The target is tyrosine 3-monooxygenase/tryptophan 5-monooxygenase activation protein, epsilon polypeptide 1, from Clupeocephala.

Target sequence: MGLKGDYHRYLAEFATGNDRKEAAENSLVAYKAASDIAMIELPPTHPIRLGLALNFSVFYYEILNSPDRACRLAKEAFDNAIAELDTLSEESYKDSTLIMQLLRDNLTLWTSDVQGDEYDIVAGSEIV

Starting binder: SLPKALIELLKAQLELYGISLEDFDPNDEDNEEYREFFKKNRAFIEAQFAYFKEIQGNDDLTLEDFFDWLKSQ

Predicted starting complex, target first:
Amino acid sequence: MGLKGDYHRYLAEFATGNDRKEAAENSLVAYKAASDIAMIELPPTHPIRLGLALNFSVFYYEILNSPDRACRLAKEAFDNAIAELDTLSEESYKDSTLIMQLLRDNLTLWTSDVQGDEYDIVAGSEIV
Amino acid sequence: SLPKALIELLKAQLELYGISLEDFDPNDEDNEEYREFFKKNRAFIEAQFAYFKEIQGNDDLTLEDFFDWLKSQ
Repeated sequence: MGLKGDYHRYLAEFATGNDRKEAAENSLVAYKAASDIAMIELPPTHPIRLGLALNFSVFYYEILNSPDRACRLAKEAFDNAIAELDTLSEESYKDSTLIMQLLRDNLTLWTSDVQGDEYDIVAGSEIV
Repeated sequence: SLPKALIELLKAQLELYGISLEDFDPNDEDNEEYREFFKKNRAFIEAQFAYFKEIQGNDDLTLEDFFDWLKSQ
């Protein structure tokens, strides 16, 4: 691996905010397109549809810094799957329920205020 | 189609993680960018890999074969 090759990779990894923004926008467009088709063609319990919702919600949370949208998408996917549990197939039941558990775990984590601890000390001498 | 949309999604995700398909080695377990890419996209990769093997009619195809094929899409 030559120094010239390392320099080019370094430049690509240090690409400006425009390049990262463009890549994020391309991913958003691709997620929306796949999600729209999956919602038309697949039941809400299908592992591919659930997996799209999971990854799309994580993309909102981690890449787009949109926790409200991430939670909304994950909750909608979970609730839609719960409403149609009778569409679970025995062949995909384990995959589907695993992904549903992951959606709920993310929702719990994202709506939990870990940084703001529930056990704030309310003794007046410490808070004042 | 859904398979085509998932292929485009995978390509967009590779770009987001700064992974070049020409240099991509899916068996490089020590690469942090590859590890994060596979962790976040595991379900999509498995689905598209299965689709790839089905349309090629060859269950012996490897993940390297899949990503080489993806370059041409």

All structures and binding effects here are computed predictions, not observations.

Does p.Glu15Ser + p.Arg42Lys + p.Phe44Leu push the binder's predicted affinity up or down?

Result: Up, and this mutant becomes the parent sequence. In helix 2, Leu44 keeps phenylalanine's packing against target Tyr31, Leu52 and Asn55 and adds a hydrogen bond to Asn55 involving the backbone, while binder Lys40 loses one. The pose shifts and binder Ala43 takes over contact with target Gly51, perhaps because leucine leaves more room. Ser15 in helix 1 only grazes target Ala23, where glutamate packed, and Lys42 newly brushes target Asn55. No edit can be credited alone.

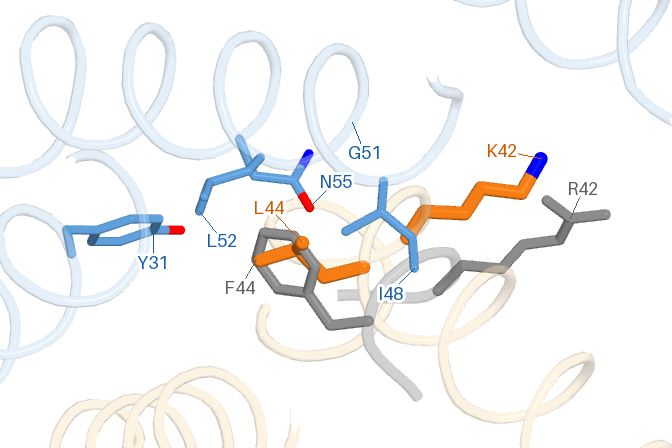
Binder p.Phe44Leu + p.Arg42Lys near target Tyr31, Gly51, Leu52 and Asn55, with old side chains gray, new ones orange and target residues blue. In every panel, a dashed line is a polar contact in that particular model; the text follows the consensus of the predictions, so the two can differ.

Is p.Leu2Ala + p.Leu16Tyr + p.Tyr17His a predicted gain, loss or wash?

Result: A large loss, with no reliable pose. In helix 1 of the parent sequence, Leu2 rests on target Ile37, Ala38 and Leu42, Leu16 on target Ala23, Ala24, Phe59 and Ile63, and Tyr17 grazes target Ile63. Alanine may underfill the first greasy patch and tyrosine crowd the second.

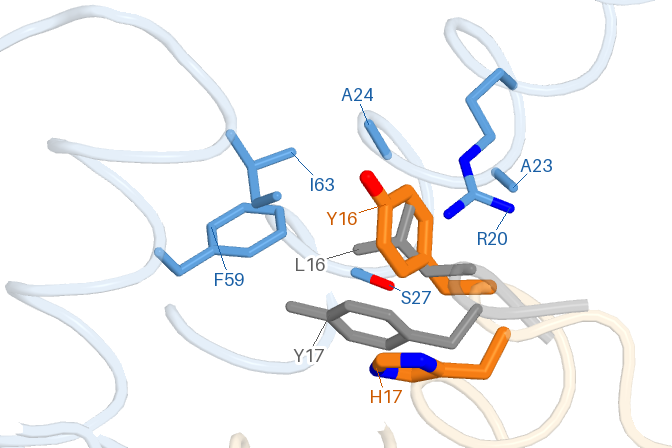
Binder p.Leu16Tyr + p.Tyr17His near target Ala23, Phe59 and Ile63.

Predict the consequence of p.Glu33Pro + p.Phe38Ile for target engagement.

Result: Probably stronger engagement, so both edits join the parent sequence. Neither helix 2 position touches the target steadily before or after, leaving the gain unexplained by contacts.

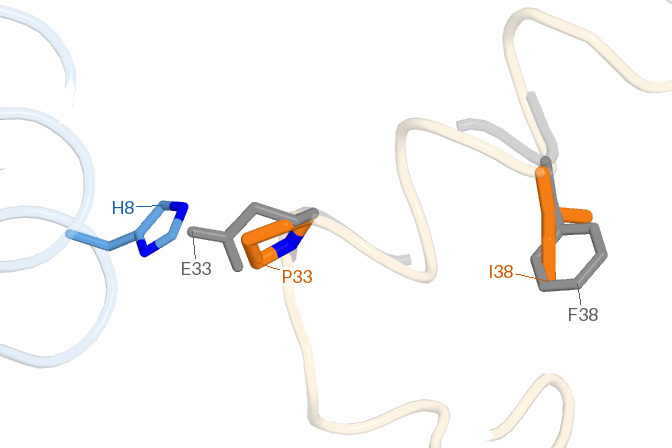
Binder p.Glu33Pro + p.Phe38Ile with target His8, the old binder overlaid on the new pose.

Where is p.Leu16Ala + p.Glu32Ala predicted to land relative to the parent sequence?

Result: Far below it. Ala16 no longer reaches target Phe59 and Ile63, only skimming Phe14, Ala23 and Ser27. Binder Ala12 loses its hold on target Ser27, although binder Tyr17 finds target Tyr10. Position 32 makes no steady contact either way, so lost hydrophobic packing at 16 is the likelier cause.

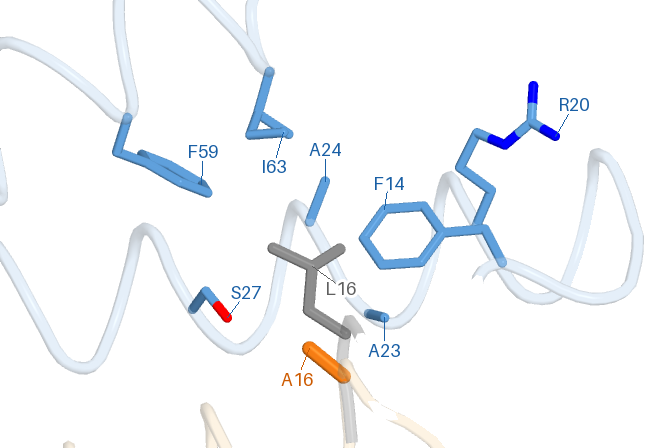
Binder p.Leu16Ala near target Phe14, Ala23, Ser27, Phe59 and Ile63.

Could p.Lys40Asn + p.Leu44Phe cost the binder some of its predicted grip?

Result: Yes, the grip loosens. Neutral Asn40 gives up lysine's salt bridge to target Glu62. Phe44 trades target Tyr31 and the Asn55 hydrogen bond for packing on Gly51. The pose shifts, pulling binder Leu16 off target Ala24 and Ile63, and new contacts elsewhere apparently fail to compensate.

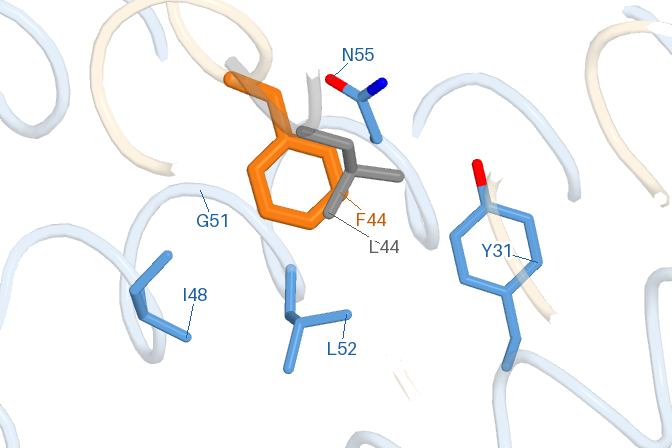
Binder p.Leu44Phe near target Tyr31, Gly51, Leu52 and Asn55.

Would p.Leu2Glu + p.Leu6Glu + p.Leu16Ala move modelled affinity up or down?

Result: Far down, without a trustworthy pose. Leu6 in helix 1 lies lightly against target Ala34, Ile48 and Leu52, so both glutamates would face nonpolar surface. That probably compounds the shortened side chain at 16.

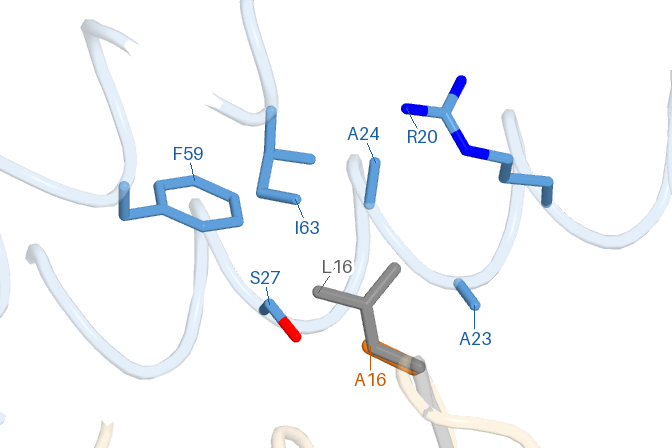
Binder p.Leu16Ala near target Ala23, Phe59 and Ile63, the mutant overlaid on the earlier pose.

Gain, loss or wash in predicted binding for p.Leu2Ile + p.Ala12Val + p.Leu44Val?

Result: A heavy loss, and the pose is uncertain. Ala12 in helix 1 sits against target Ser27 and hydrogen-bonds to it through the backbone, a spot where valine may not fit. All three replacements are hydrophobic, but they branch near the backbone, which can disturb both helices and packing.

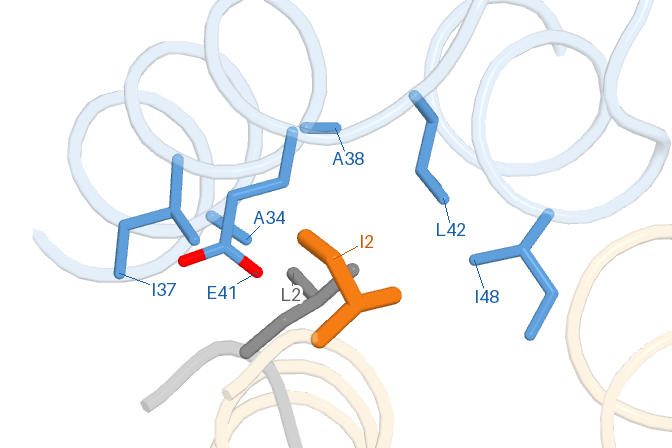
Binder p.Leu2Ile near target Ile37, Ala38 and Leu42.

What should p.Leu9Met + p.Ala12Lys do to target engagement?

Result: Probably much weaker engagement. Met9 in helix 1 keeps leucine's contacts with target Ala30 and Tyr31 and adds Leu52. Lys12 spreads over target Asn26, Ser27 and Ala30 but loses the backbone hydrogen bond. Binder Leu16 leaves target Ile63, and binder Leu44 loses its bond to target Asn55, suggesting that the longer side chains unseat the helices.

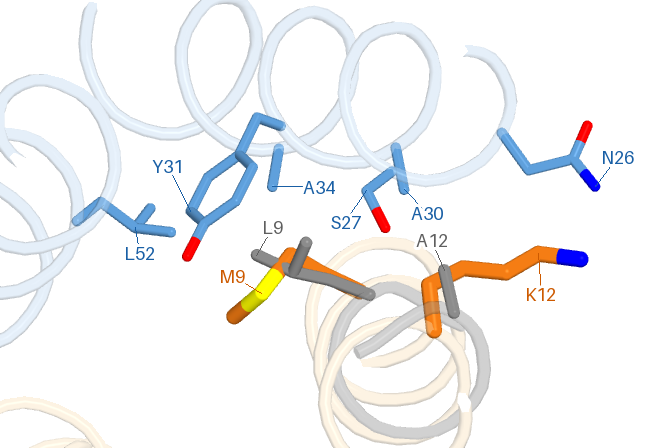
Binder p.Leu9Met + p.Ala12Lys near target Ser27, Ala30, Tyr31 and Leu52.

How does p.Leu2Phe + p.Ala12Leu compare with the parent sequence in predicted binding?

Result: Far below it, with no dependable pose. Phenylalanine may be too bulky beside target Ile37 and Leu42. Leucine, like valine and lysine, may overfill the space against target Ser27.

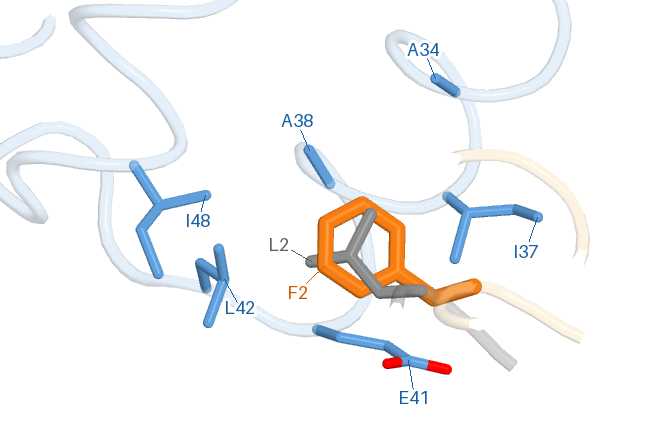
Binder p.Leu2Phe near target Ile37, Ala38 and Leu42.

Might p.Leu2Asp + p.Leu6Lys + p.Glu8Gln weaken the modelled grip?

Result: Yes, severely, and no convincing pose emerges. Glu8 in helix 1 only brushes target Ala30, so the likelier problem is charge at 2 and 6, facing the target's nonpolar Ile37, Leu42 and Ile48.

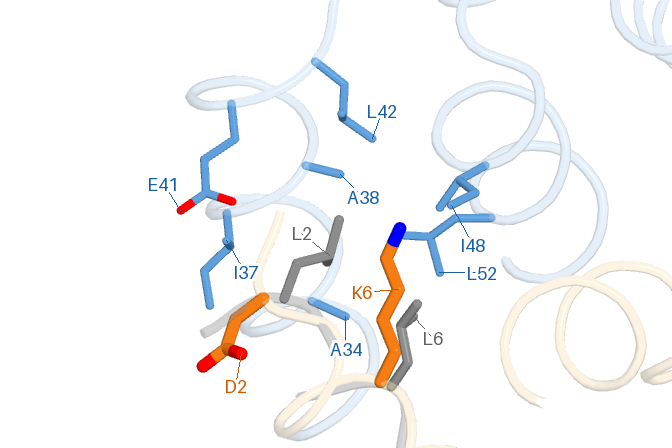
Binder p.Leu2Asp + p.Leu6Lys near target Ile37, Leu42 and Ile48, the mutant overlaid on the earlier pose.

Does p.Ala5Val + p.Leu6Met + p.Leu16Lys raise or lower expected affinity?

Result: It lowers it sharply, leaving the pose in doubt. Lysine would bring charge to target Phe59 and Ile63, and valine may crowd helix 1 where Ala5 meets target Ala34. The milder methionine edit cannot be judged separately.

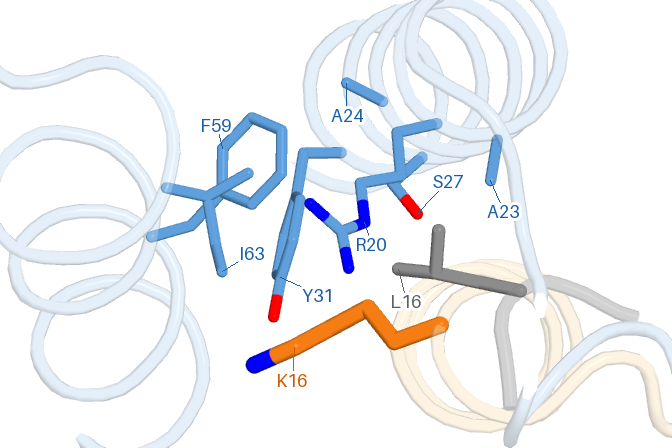
Binder p.Leu16Lys near target Ala23, Phe59 and Ile63.

Would you call p.Pro33Glu + p.Ala43Pro a predicted gain, loss or wash?

Result: A large loss. Ala43 packs on target Gly51, whereas Pro43 merely grazes target Leu54 and Asn55, and binder Leu44 loses hold of Asn55. Proline lacks a backbone NH and may distort helix 2 here. Position 33 still makes no steady contact, though its reversion could contribute.

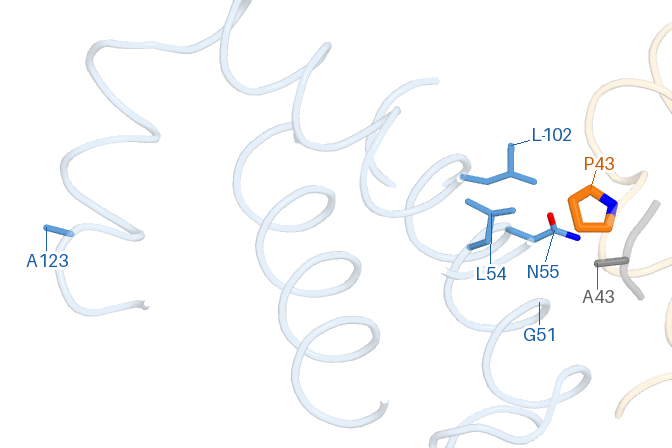
Binder p.Ala43Pro near target Gly51, Leu54 and Asn55.

Predict the effect of p.Ser1Gly + p.Leu2Met on engagement.

Result: Probably weaker engagement. Met2 keeps leucine's contacts and adds target Ala34, while the terminal Gly1 brushes target Glu41 as well as Ile37. These contacts do not explain the decline, though both replacements are more flexible.

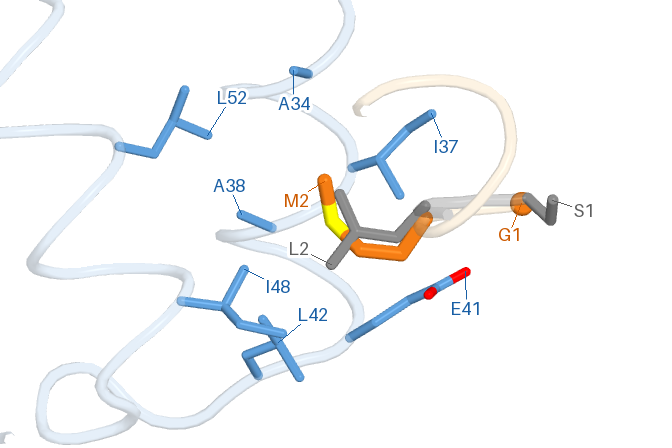
Binder p.Leu2Met + p.Ser1Gly near target Ala34, Ile37, Glu41 and Leu42.

Where should p.Leu16Glu + p.Pro33Ile + p.Lys42Tyr fall against the parent sequence in predicted binding?

Result: Far below it, and the binder cannot be placed with confidence. Glutamate probably suits the nonpolar patch around target Phe59 poorly. The mutant also replaces the noncontacting Pro33, and Lys42, which by now lies against target loop residues Gly124 and Ser125.

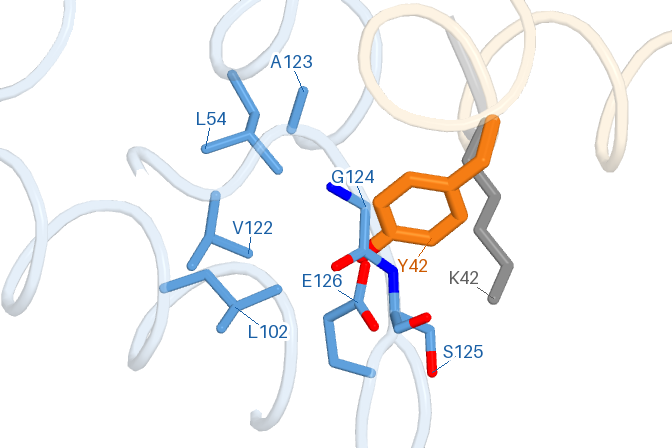
Binder p.Lys42Tyr near target Gly124 and Ser125, the mutant overlaid on the earlier pose.

Could p.Glu22Gln + p.Phe52Trp cost the binder some of its computed grip?

Result: No, the grip tightens, and this becomes the parent sequence. Neither loop position 22 nor helix 2 position 52 contacts the target steadily, before or after. Binder Leu6 now packs on target Ile48, while binder Leu44 stops packing on target Asn55. Any benefit is presumably indirect.

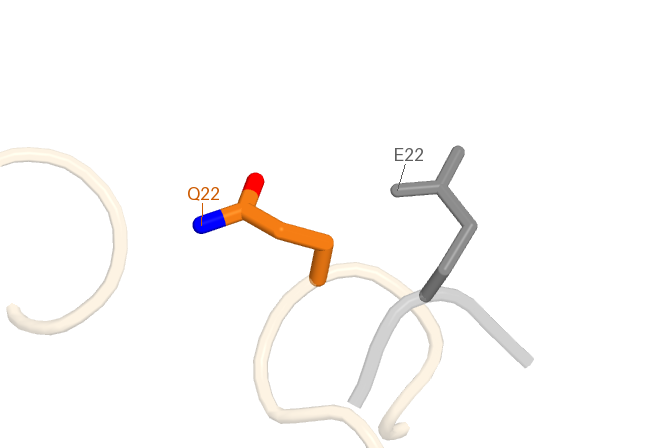
Binder p.Glu22Gln, with no target residue close enough to draw.

Is p.Glu46Lys + p.Asp68Glu expected to send affinity up or down?

Result: Down. Lys46 in helix 2 loses glutamate's faint contact with target Ser125, and position 68 in helix 3 makes no steady contact either way. Despite some new contacts, binder Ala43 loses target Gly51 and a backbone hydrogen bond with target Ala123, and binder Leu44 loses its bond to target Asn55. The charge reversal may unsettle this stretch.

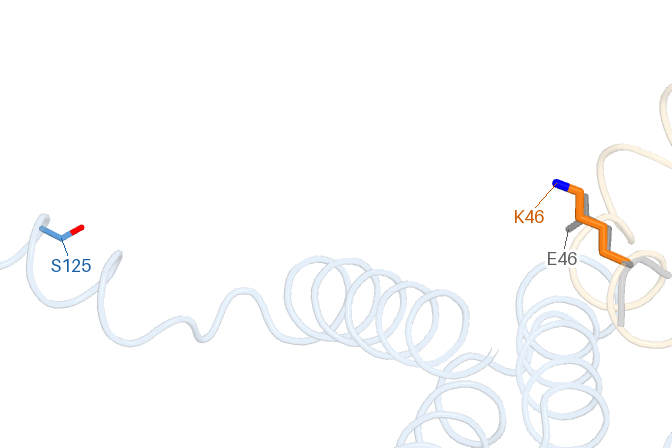
Binder p.Glu46Lys near target Ser125.

Is the prediction for p.Lys39His + p.Tyr51Leu a gain, loss or wash?

Result: A loss. In helix 2, His39 drops lysine's light touch on target Ala123, while Leu51 packs on target Ile48 as tyrosine does. Such small contact changes leave the cause unclear.

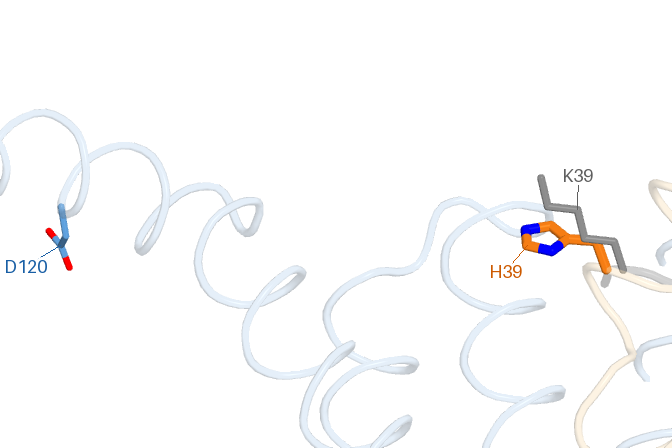
Binder p.Lys39His near target Asp120.

The best design carries p.Glu15Ser + p.Glu22Gln + p.Glu33Pro + p.Phe38Ile + p.Arg42Lys + p.Phe44Leu + p.Phe52Trp. It is predicted to bind far better than the start, with a confidently modelled interface.

Final binder: SLPKALIELLKAQLSLYGISLQDFDPNDEDNEPYREFIKKNKALIEAQFAYWKEIQGNDDLTLEDFFDWLKSQ

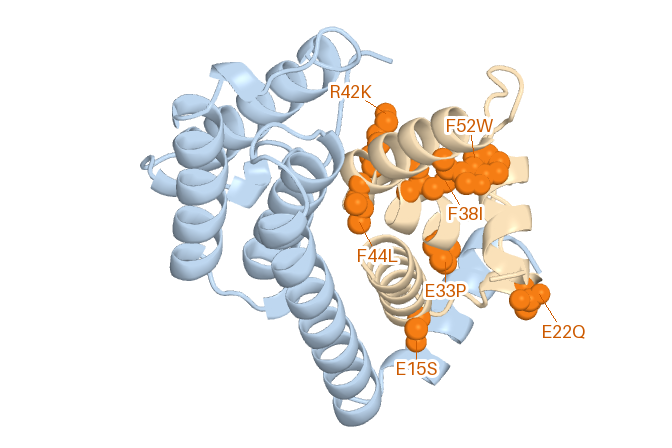
The final complex, with the target pale blue, the binder pale orange and side chains that differ from the start as orange spheres.

On helix 1, the predictions favor leucines at 2, 6, 9 and 16, covering the target's nonpolar surface from Ile37 and Leu42, past Ile48 and Tyr31, to Phe59 and Ile63. Between them they favor small alanines at 5 and 12, against target Ala34 and Ser27, with binder Gln13 also hydrogen-bonding to Ser27.

On helix 2, they favor a positive Lys40 opposite target Glu62, a small Ala43 against target Gly51, and Leu44 beside target Leu52 and Asn55. Binder Lys42 and Ala43 hydrogen-bond to the target's loop at Ser125 and Ala123, while binder Ala47 and Tyr51 cover target Ile48.

Since edits always come in groups, single-position preferences remain inferences. The predictions argue against charge at 2, 6 or 16, shrinking or enlarging Leu16, added bulk at 12, and proline at 43.